# Substitutions in a minibinder against a HigB family toxin

Target, a bacterial HigB family toxin from a type II toxin-antitoxin system: MQLVGLKVLHEFMKQHLDIQGPLETWIQEVREASWKTTLEIKARYASASFLSDNRVIFNVKGNKYRLLVKVGFNLQTVLIQRIGTHAEYDKWDL

Starting minibinder, 66 residues: QNAALEEMRREFLELFDKLIIKIGKLPDEEAKIMFKEFVDLSAEVLTKEDYKEFFNRLVAERKKNQ

Modelled complex:
């Protein structure tokens, strides 16, 4: 699938070096994936949360980081909306 | 903040040519579904002027394919 907002992720990696390996693995897996439904995402990422409007929250590096995306299944595109620590996530207005 | 949104907008603008070609080849019902998904996906990033440009180019592309 296509990723939009990679600069958001790369800037976060500069500030949080311990996410780099896990987040690059996630990026590669999404680029290689062809998910057609939220069920396919859940099958690969069992801890993911699903919100309205095809939004998904991934856990990255256990529970330490939260990654919010929006998915266009027909476009095969994933938009990076937010990334943050668990503490920052608790303050998001979703 | 605004810098991050502007970079995402630039990334979407770079996809316009590919998306217009892809949607431009689809049957009318599939094209409507995919265009709606594009709008829903990009609503917090793209401006009204960006959508006007995209839509005008898409209509022109679809006329070429008729």
């Amino acid at each position: 699938m296509q990723l939009v907002g990679l600069k958001v992720l790369h800037e976060f990696m500069k500030q949080h070096l311990d996410i780099q390996g896990p987040l690059e693995t996630w990026i590669q897996e999404v680029r290689e994936a062809s998910w057609k439904t939220t069920l396919e995402i859940k099958a690969r990422y069992a801890s993911a949360s699903f919100l309205s409007d095809n939004r998904v929250i991934f856990n990255v590096k256990g529970n330490k980081y939260r990654l919010l995306v929006k998915v266009g299944f027909n476009l095969q595109t994933v938009l990076i909306q937010r990334i943050g620590t668990h503490a920052e996530y608790d303050k998001w207005d979703l | 903040q605004n810098a991050a949104l502007e970079e995402m907008r630039r990334e979407f603008l770079e996809l316009f040519d590919k998306l217009i070609i892809k949607i431009g080849k689809l049957p009318d019902e599939e094209a409507k579904i995919m265009f709606k998904e594009f709008v829903d996906l990009s609503a917090e990033v793209l401006t009204k002027e960006d959508y006007k440009e995209f839509f005008n180019r898409l209509v022109a592309e679809r006329k070429k394919n008729q």

The site comprised the target's strand residues Gln2 to Val4, Gly5 and the helix after it, and the strands and connecting loop from Lys70 to Gln81. The binder lay against it with its first two helices. All structures and binding outcomes here were computed, and none was measured. Each mutant was built on the current lead, initially the starting design, and compared with it.

## E37F and L41F

Relative to the current lead, E37F with L41F was predicted to bind worse. Binder Glu37 had hydrogen-bonded to target Asn74 and the backbone from Phe73 to Leu75, which a phenyl ring cannot do. Binder Phe41 covered more of the target than leucine had, but binder Met34 and Phe38 lost contact with target Leu75. The missing hydrogen bonds were a plausible cause, and the pair was dropped.

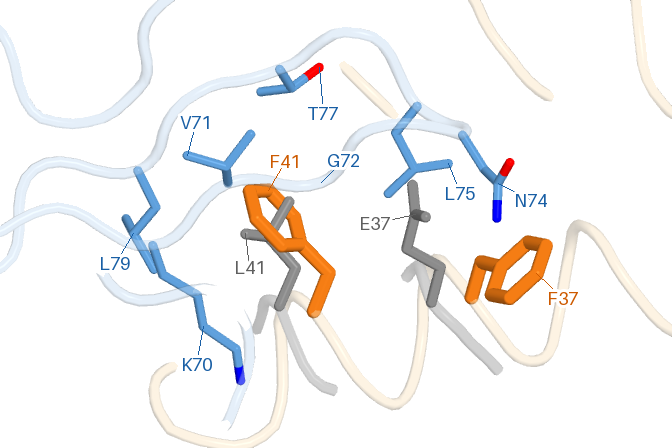
E37F and L41F, with old side chains in gray, new ones in orange, and target residues including Lys70, Asn74, Leu75 and Leu79 in blue. In every panel, a dashed line is a polar contact in that particular model; only those that persist from model to model count as bonds in the text.

## F12L

F12L in the binder was expected to raise affinity for the target. Like phenylalanine, leucine at this first-helix position rested against target Val4 and Leu79. Nearby, binder Ala4 gained contact with target Lys7, and binder Met8 with target Leu79, suggesting that the smaller hydrophobic side chain let the helix settle more snugly. This mutant became the current lead.

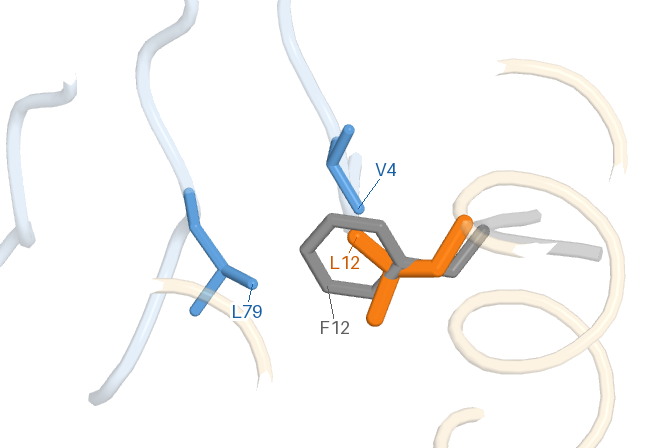
F12L beside target Val4 and Leu79.

## E37W

Under E37W, predicted affinity for the target went down. Tryptophan still touched target Asn74 and Leu75 but made none of glutamate's hydrogen bonds, and binder Met34 and Phe38 lost contacts with the same loop. This single substitution suggested that the loop preferred a polar partner to a bulky ring. Glu37 was retained.

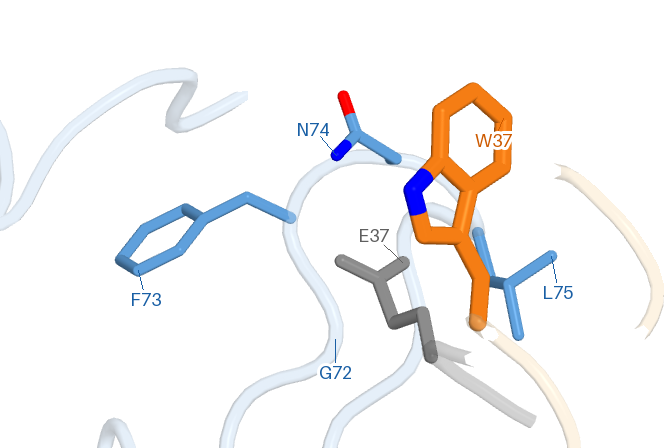
E37W beside target Gly72, Phe73, Asn74 and Leu75.

## M34I

Relative to the current lead, M34I was predicted to bind about the same. Methionine in the second helix had lain against target Asn74 and Leu75, whereas the shorter, branched isoleucine only grazed them. Close packing here apparently contributed little, and the lead was unchanged.

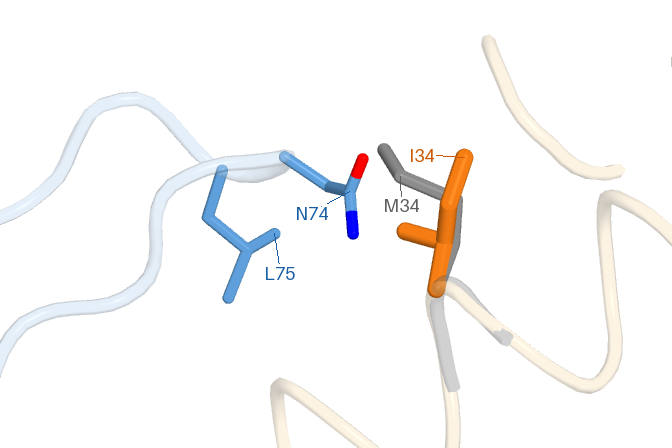
M34I next to target Asn74 and Leu75.

## D40G and L41F

D40G with L41F was expected to leave affinity roughly intact. Binder position 40 hydrogen-bonded to target Lys70 through its backbone, so glycine preserved the bond. Binder Phe41 kept leucine's contacts with target Lys70, Thr77 and Leu79 and added Val71, Gly72, Leu75 and Val78, while binder Leu12 lost touch with Leu79. The broader contact brought no net gain in this pair, which was not kept.

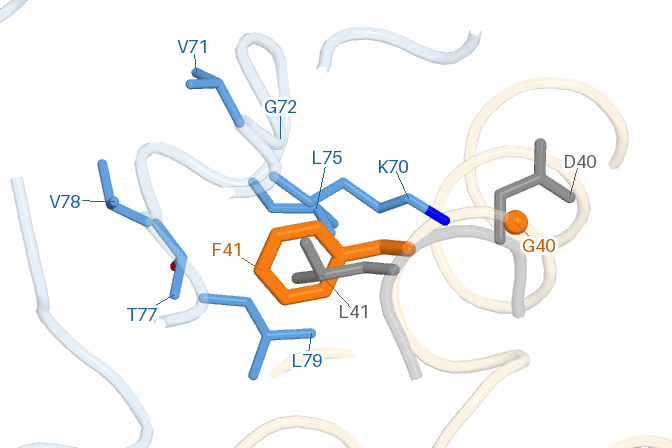
D40G and L41F with target residues including Lys70, Leu75, Thr77 and Leu79.

## K48I

Under K48I, modelled affinity held about steady. Neither side chain at this third-helix position made lasting contact with the target. Binder Ala4 lost its contact with target Lys7 at no evident cost, and the lead kept Lys48.

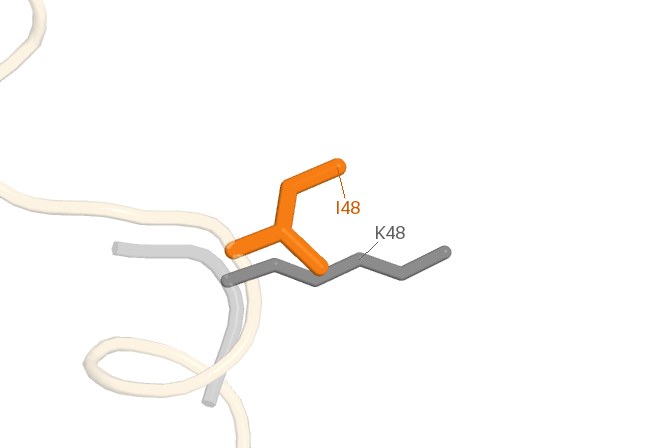
K48I, with no target residue close enough to draw.

## Q1S and Y51H

Relative to the current lead, Q1S with Y51H was predicted to bind better. At the binder's N terminus, serine hydrogen-bonded to target Glu11, where glutamine had made no stable contact, and binder Ala4 gained contact with target Val8. Position 51, in the third helix, engaged the target with neither side chain. The contacts pointed toward Ser1, but neither substitution was tested alone. Both were carried forward in the new lead.

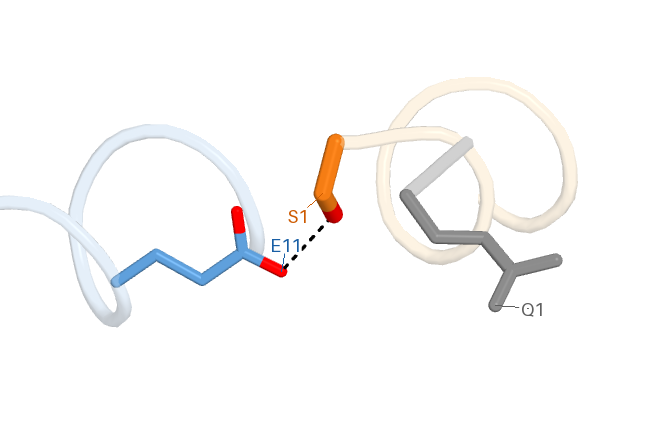
Q1S beside target Glu11, with the old binder laid onto the new pose.

## E6K

E6K in the binder was expected to leave affinity essentially intact. This first-helix position had no persistent target contact before or after, which probably explained why reversing its charge mattered so little. The substitution was not adopted.

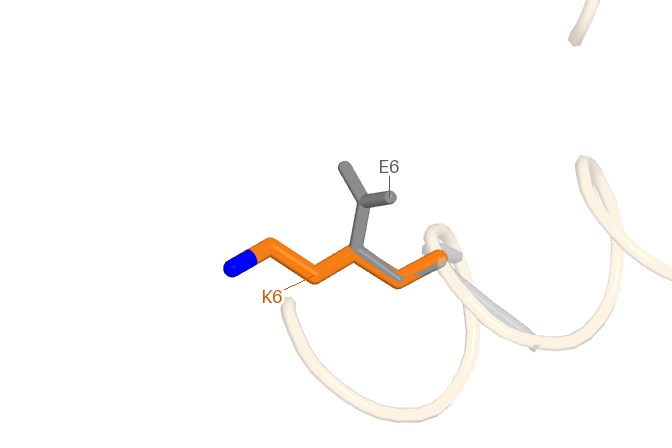
E6K, with no target residue within drawing range.

## K22P

Under K22P, computed affinity stayed about level. Neither lysine nor proline at this position in the first helix held a contact with the target. Proline often disrupts helices because it lacks a backbone amide hydrogen, but no binding penalty showed here. The lead kept Lys22.

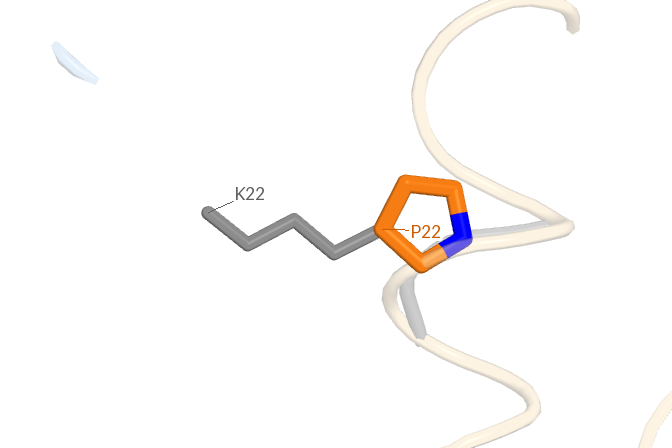
K22P, with no target residue near enough to show.

## S1Y and E11F

Relative to the current lead, S1Y with E11F was predicted to bind far worse. Binder Ser1 had hydrogen-bonded to target Glu11, while the binder's own Glu11 had touched target Val4 and hydrogen-bonded to the backbone of Gly5. Neither aromatic replacement held a contact, and the binder adopted a different pose. Those polar links may have helped position the first helix, though their effects could not be separated. Both substitutions were discarded.

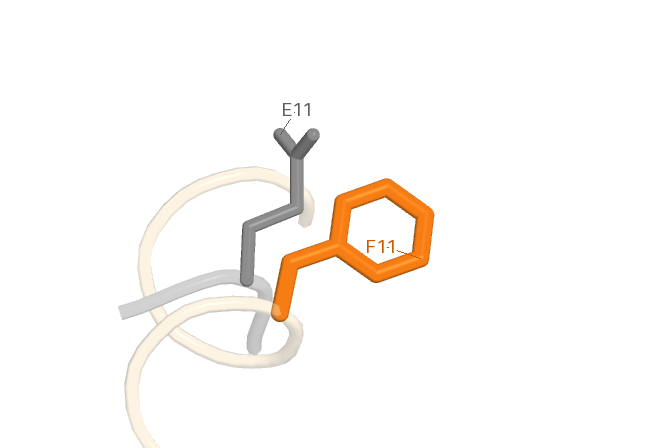
E11F, with the old binder laid onto the new pose and no target residue close enough to draw.

## E7Y and L41E

E7Y with L41E was expected to lower affinity sharply. Binder Glu7 had lain against target Lys7, and binder Leu41 against target Lys70, Thr77 and Leu79. The mutant took a different pose, in which neither new residue made lasting contact. Burying a carboxylate in place of leucine was probably unfavorable, although E7Y may also have contributed. The lead was unchanged.

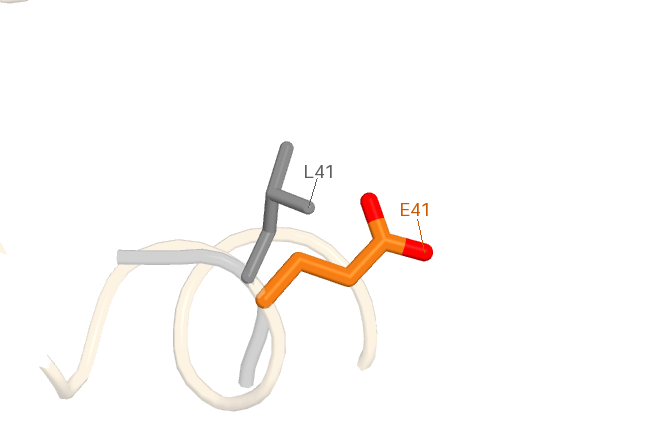
L41E, with the old binder overlaid on the new pose and no target residue near enough to show.

## L12K

Under L12K, predicted affinity fell. Lysine kept the contact with target Val4 but lost Leu79, and the pose shifted. Binder Ser1 and Ala4 came away from the target helix, while binder Met8 gained contacts there and binder Glu7 formed a salt bridge with target Lys7. These gains apparently did not offset placing a charge at a hydrophobic patch, and Leu12 stayed.

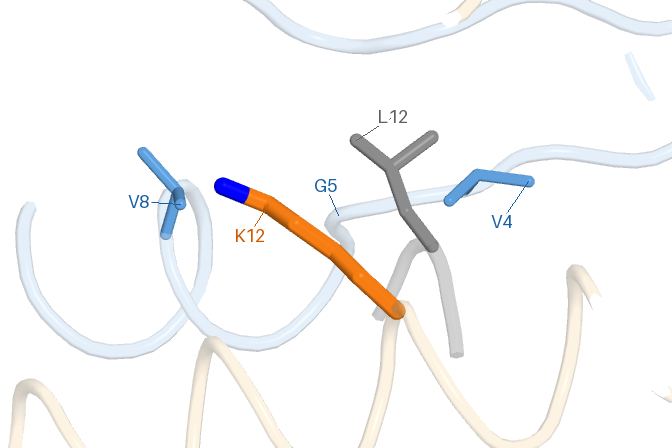
L12K with target Val4, Gly5 and Val8, the old binder laid onto the new pose.

## M8V and E11I

Relative to the current lead, M8V with E11I was predicted to bind worse. Binder Met8 had reached target Gly5 and Leu79, whereas valine met only Val4. Isoleucine kept position 11 against target Val4 but could not hydrogen-bond to the Gly5 backbone. Binder Ala4 and Leu12 also lost contacts. Shorter reach, the missing bond or both could have explained the decline, and the pair was dropped.

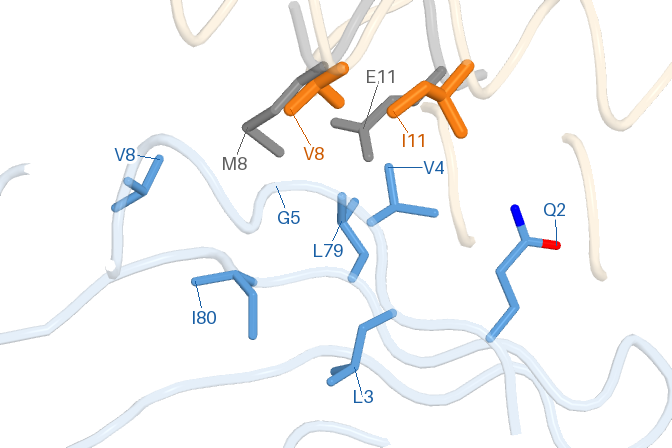
M8V and E11I with target residues including Val4, Gly5, Val8 and Leu79.

## E37S and F38V

E37S with F38V was expected to leave affinity about where it was. Serine gave up glutamate's bonds to the target loop backbone but still hydrogen-bonded to Asn74, and valine still touched target Leu75. Binder Ser1 and Ala4 lost their contacts. New ones may have compensated: binder Leu15 met target Thr77, binder Leu41 met target Leu75, and binder Glu44 formed a salt bridge with target Lys70. Neither substitution was kept.

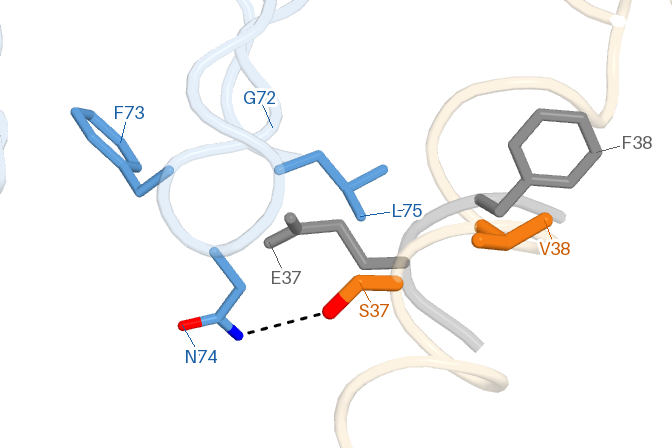
E37S and F38V beside target Gly72, Phe73, Asn74 and Leu75.

## L15F

Under L15F, modelled affinity held roughly steady. Leucine in the first helix had only brushed target Gln2 and Thr77, while phenylalanine pressed against both and against Leu75. The contacts did not explain why this brought no benefit. The lead kept Leu15.

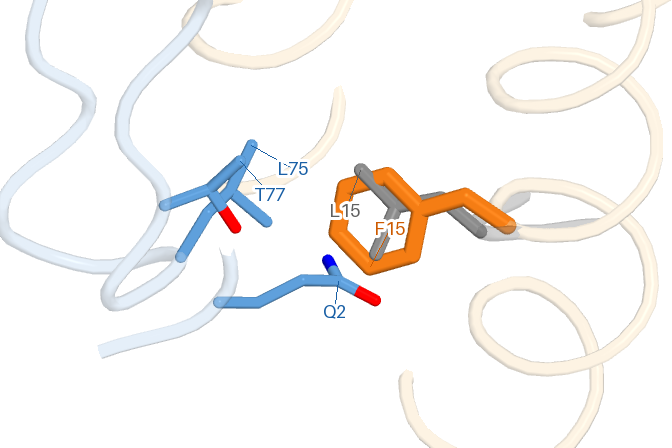
L15F next to target Gln2, Leu75 and Thr77.

## M8N and D40Y

Relative to the current lead, M8N with D40Y was predicted to bind far worse. Asparagine made only glancing contacts where methionine had rested on target Gly5 and Leu79, and binder Ser1 and Ala4 lost their hold on the target helix. Binder Tyr40 kept the backbone bond to target Lys70 and added packing and hydrogen bonds with target Asp53. Lost hydrophobic packing at position 8 seemed the likelier cause, but it was not isolated. The pair was discarded.

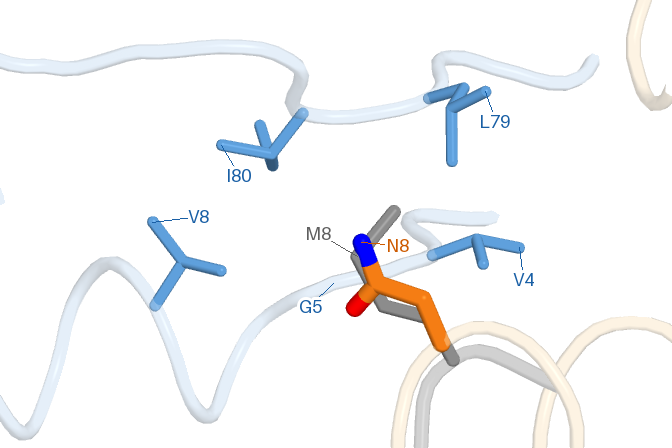
M8N with target Val4, Gly5, Val8, Leu79 and Ile80.

## Final design

The best design of the series carried Q1S, F12L and Y51H, and was predicted to bind far better than the start, with a confidently modelled interface.

Final sequence: SNAALEEMRRELLELFDKLIIKIGKLPDEEAKIMFKEFVDLSAEVLTKEDHKEFFNRLVAERKKNQ

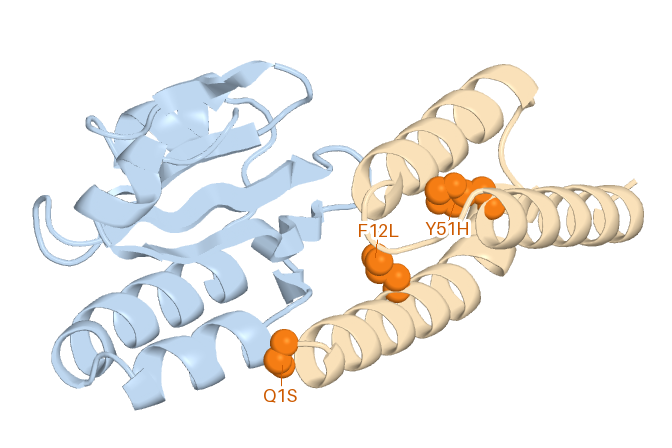
The final complex, with the target in pale blue, the binder in pale orange, and side chains that differ from the start as orange spheres.

## What this target wanted from a binder

The predictions favored hydrophobic side chains around target Val4 and Leu79, supplied by binder Met8, Leu12 and Leu41. Position 12 gave the cleanest evidence, with leucine ahead of both phenylalanine and lysine. Position 41 accepted phenylalanine alongside D40G.

They also favored polar partners around that patch: binder Glu11 for the backbone of target Gly5, and binder Glu37 for the target's Asn74 loop, where serine sufficed alongside F38V. Binder Ser1 facing target Glu11 may have helped, although one mutant lost that bond at no net cost.

The changes to avoid, by these predictions, were aromatic rings at binder position 37 and lysine at 12. On the weaker evidence of paired substitutions, so were shorter side chains at 8, hydrophobic ones at 11 and glutamate at 41. The substitutions tried at 6, 15, 22, 34 and 48 made little difference, and extra contact alone did not reliably improve predicted binding.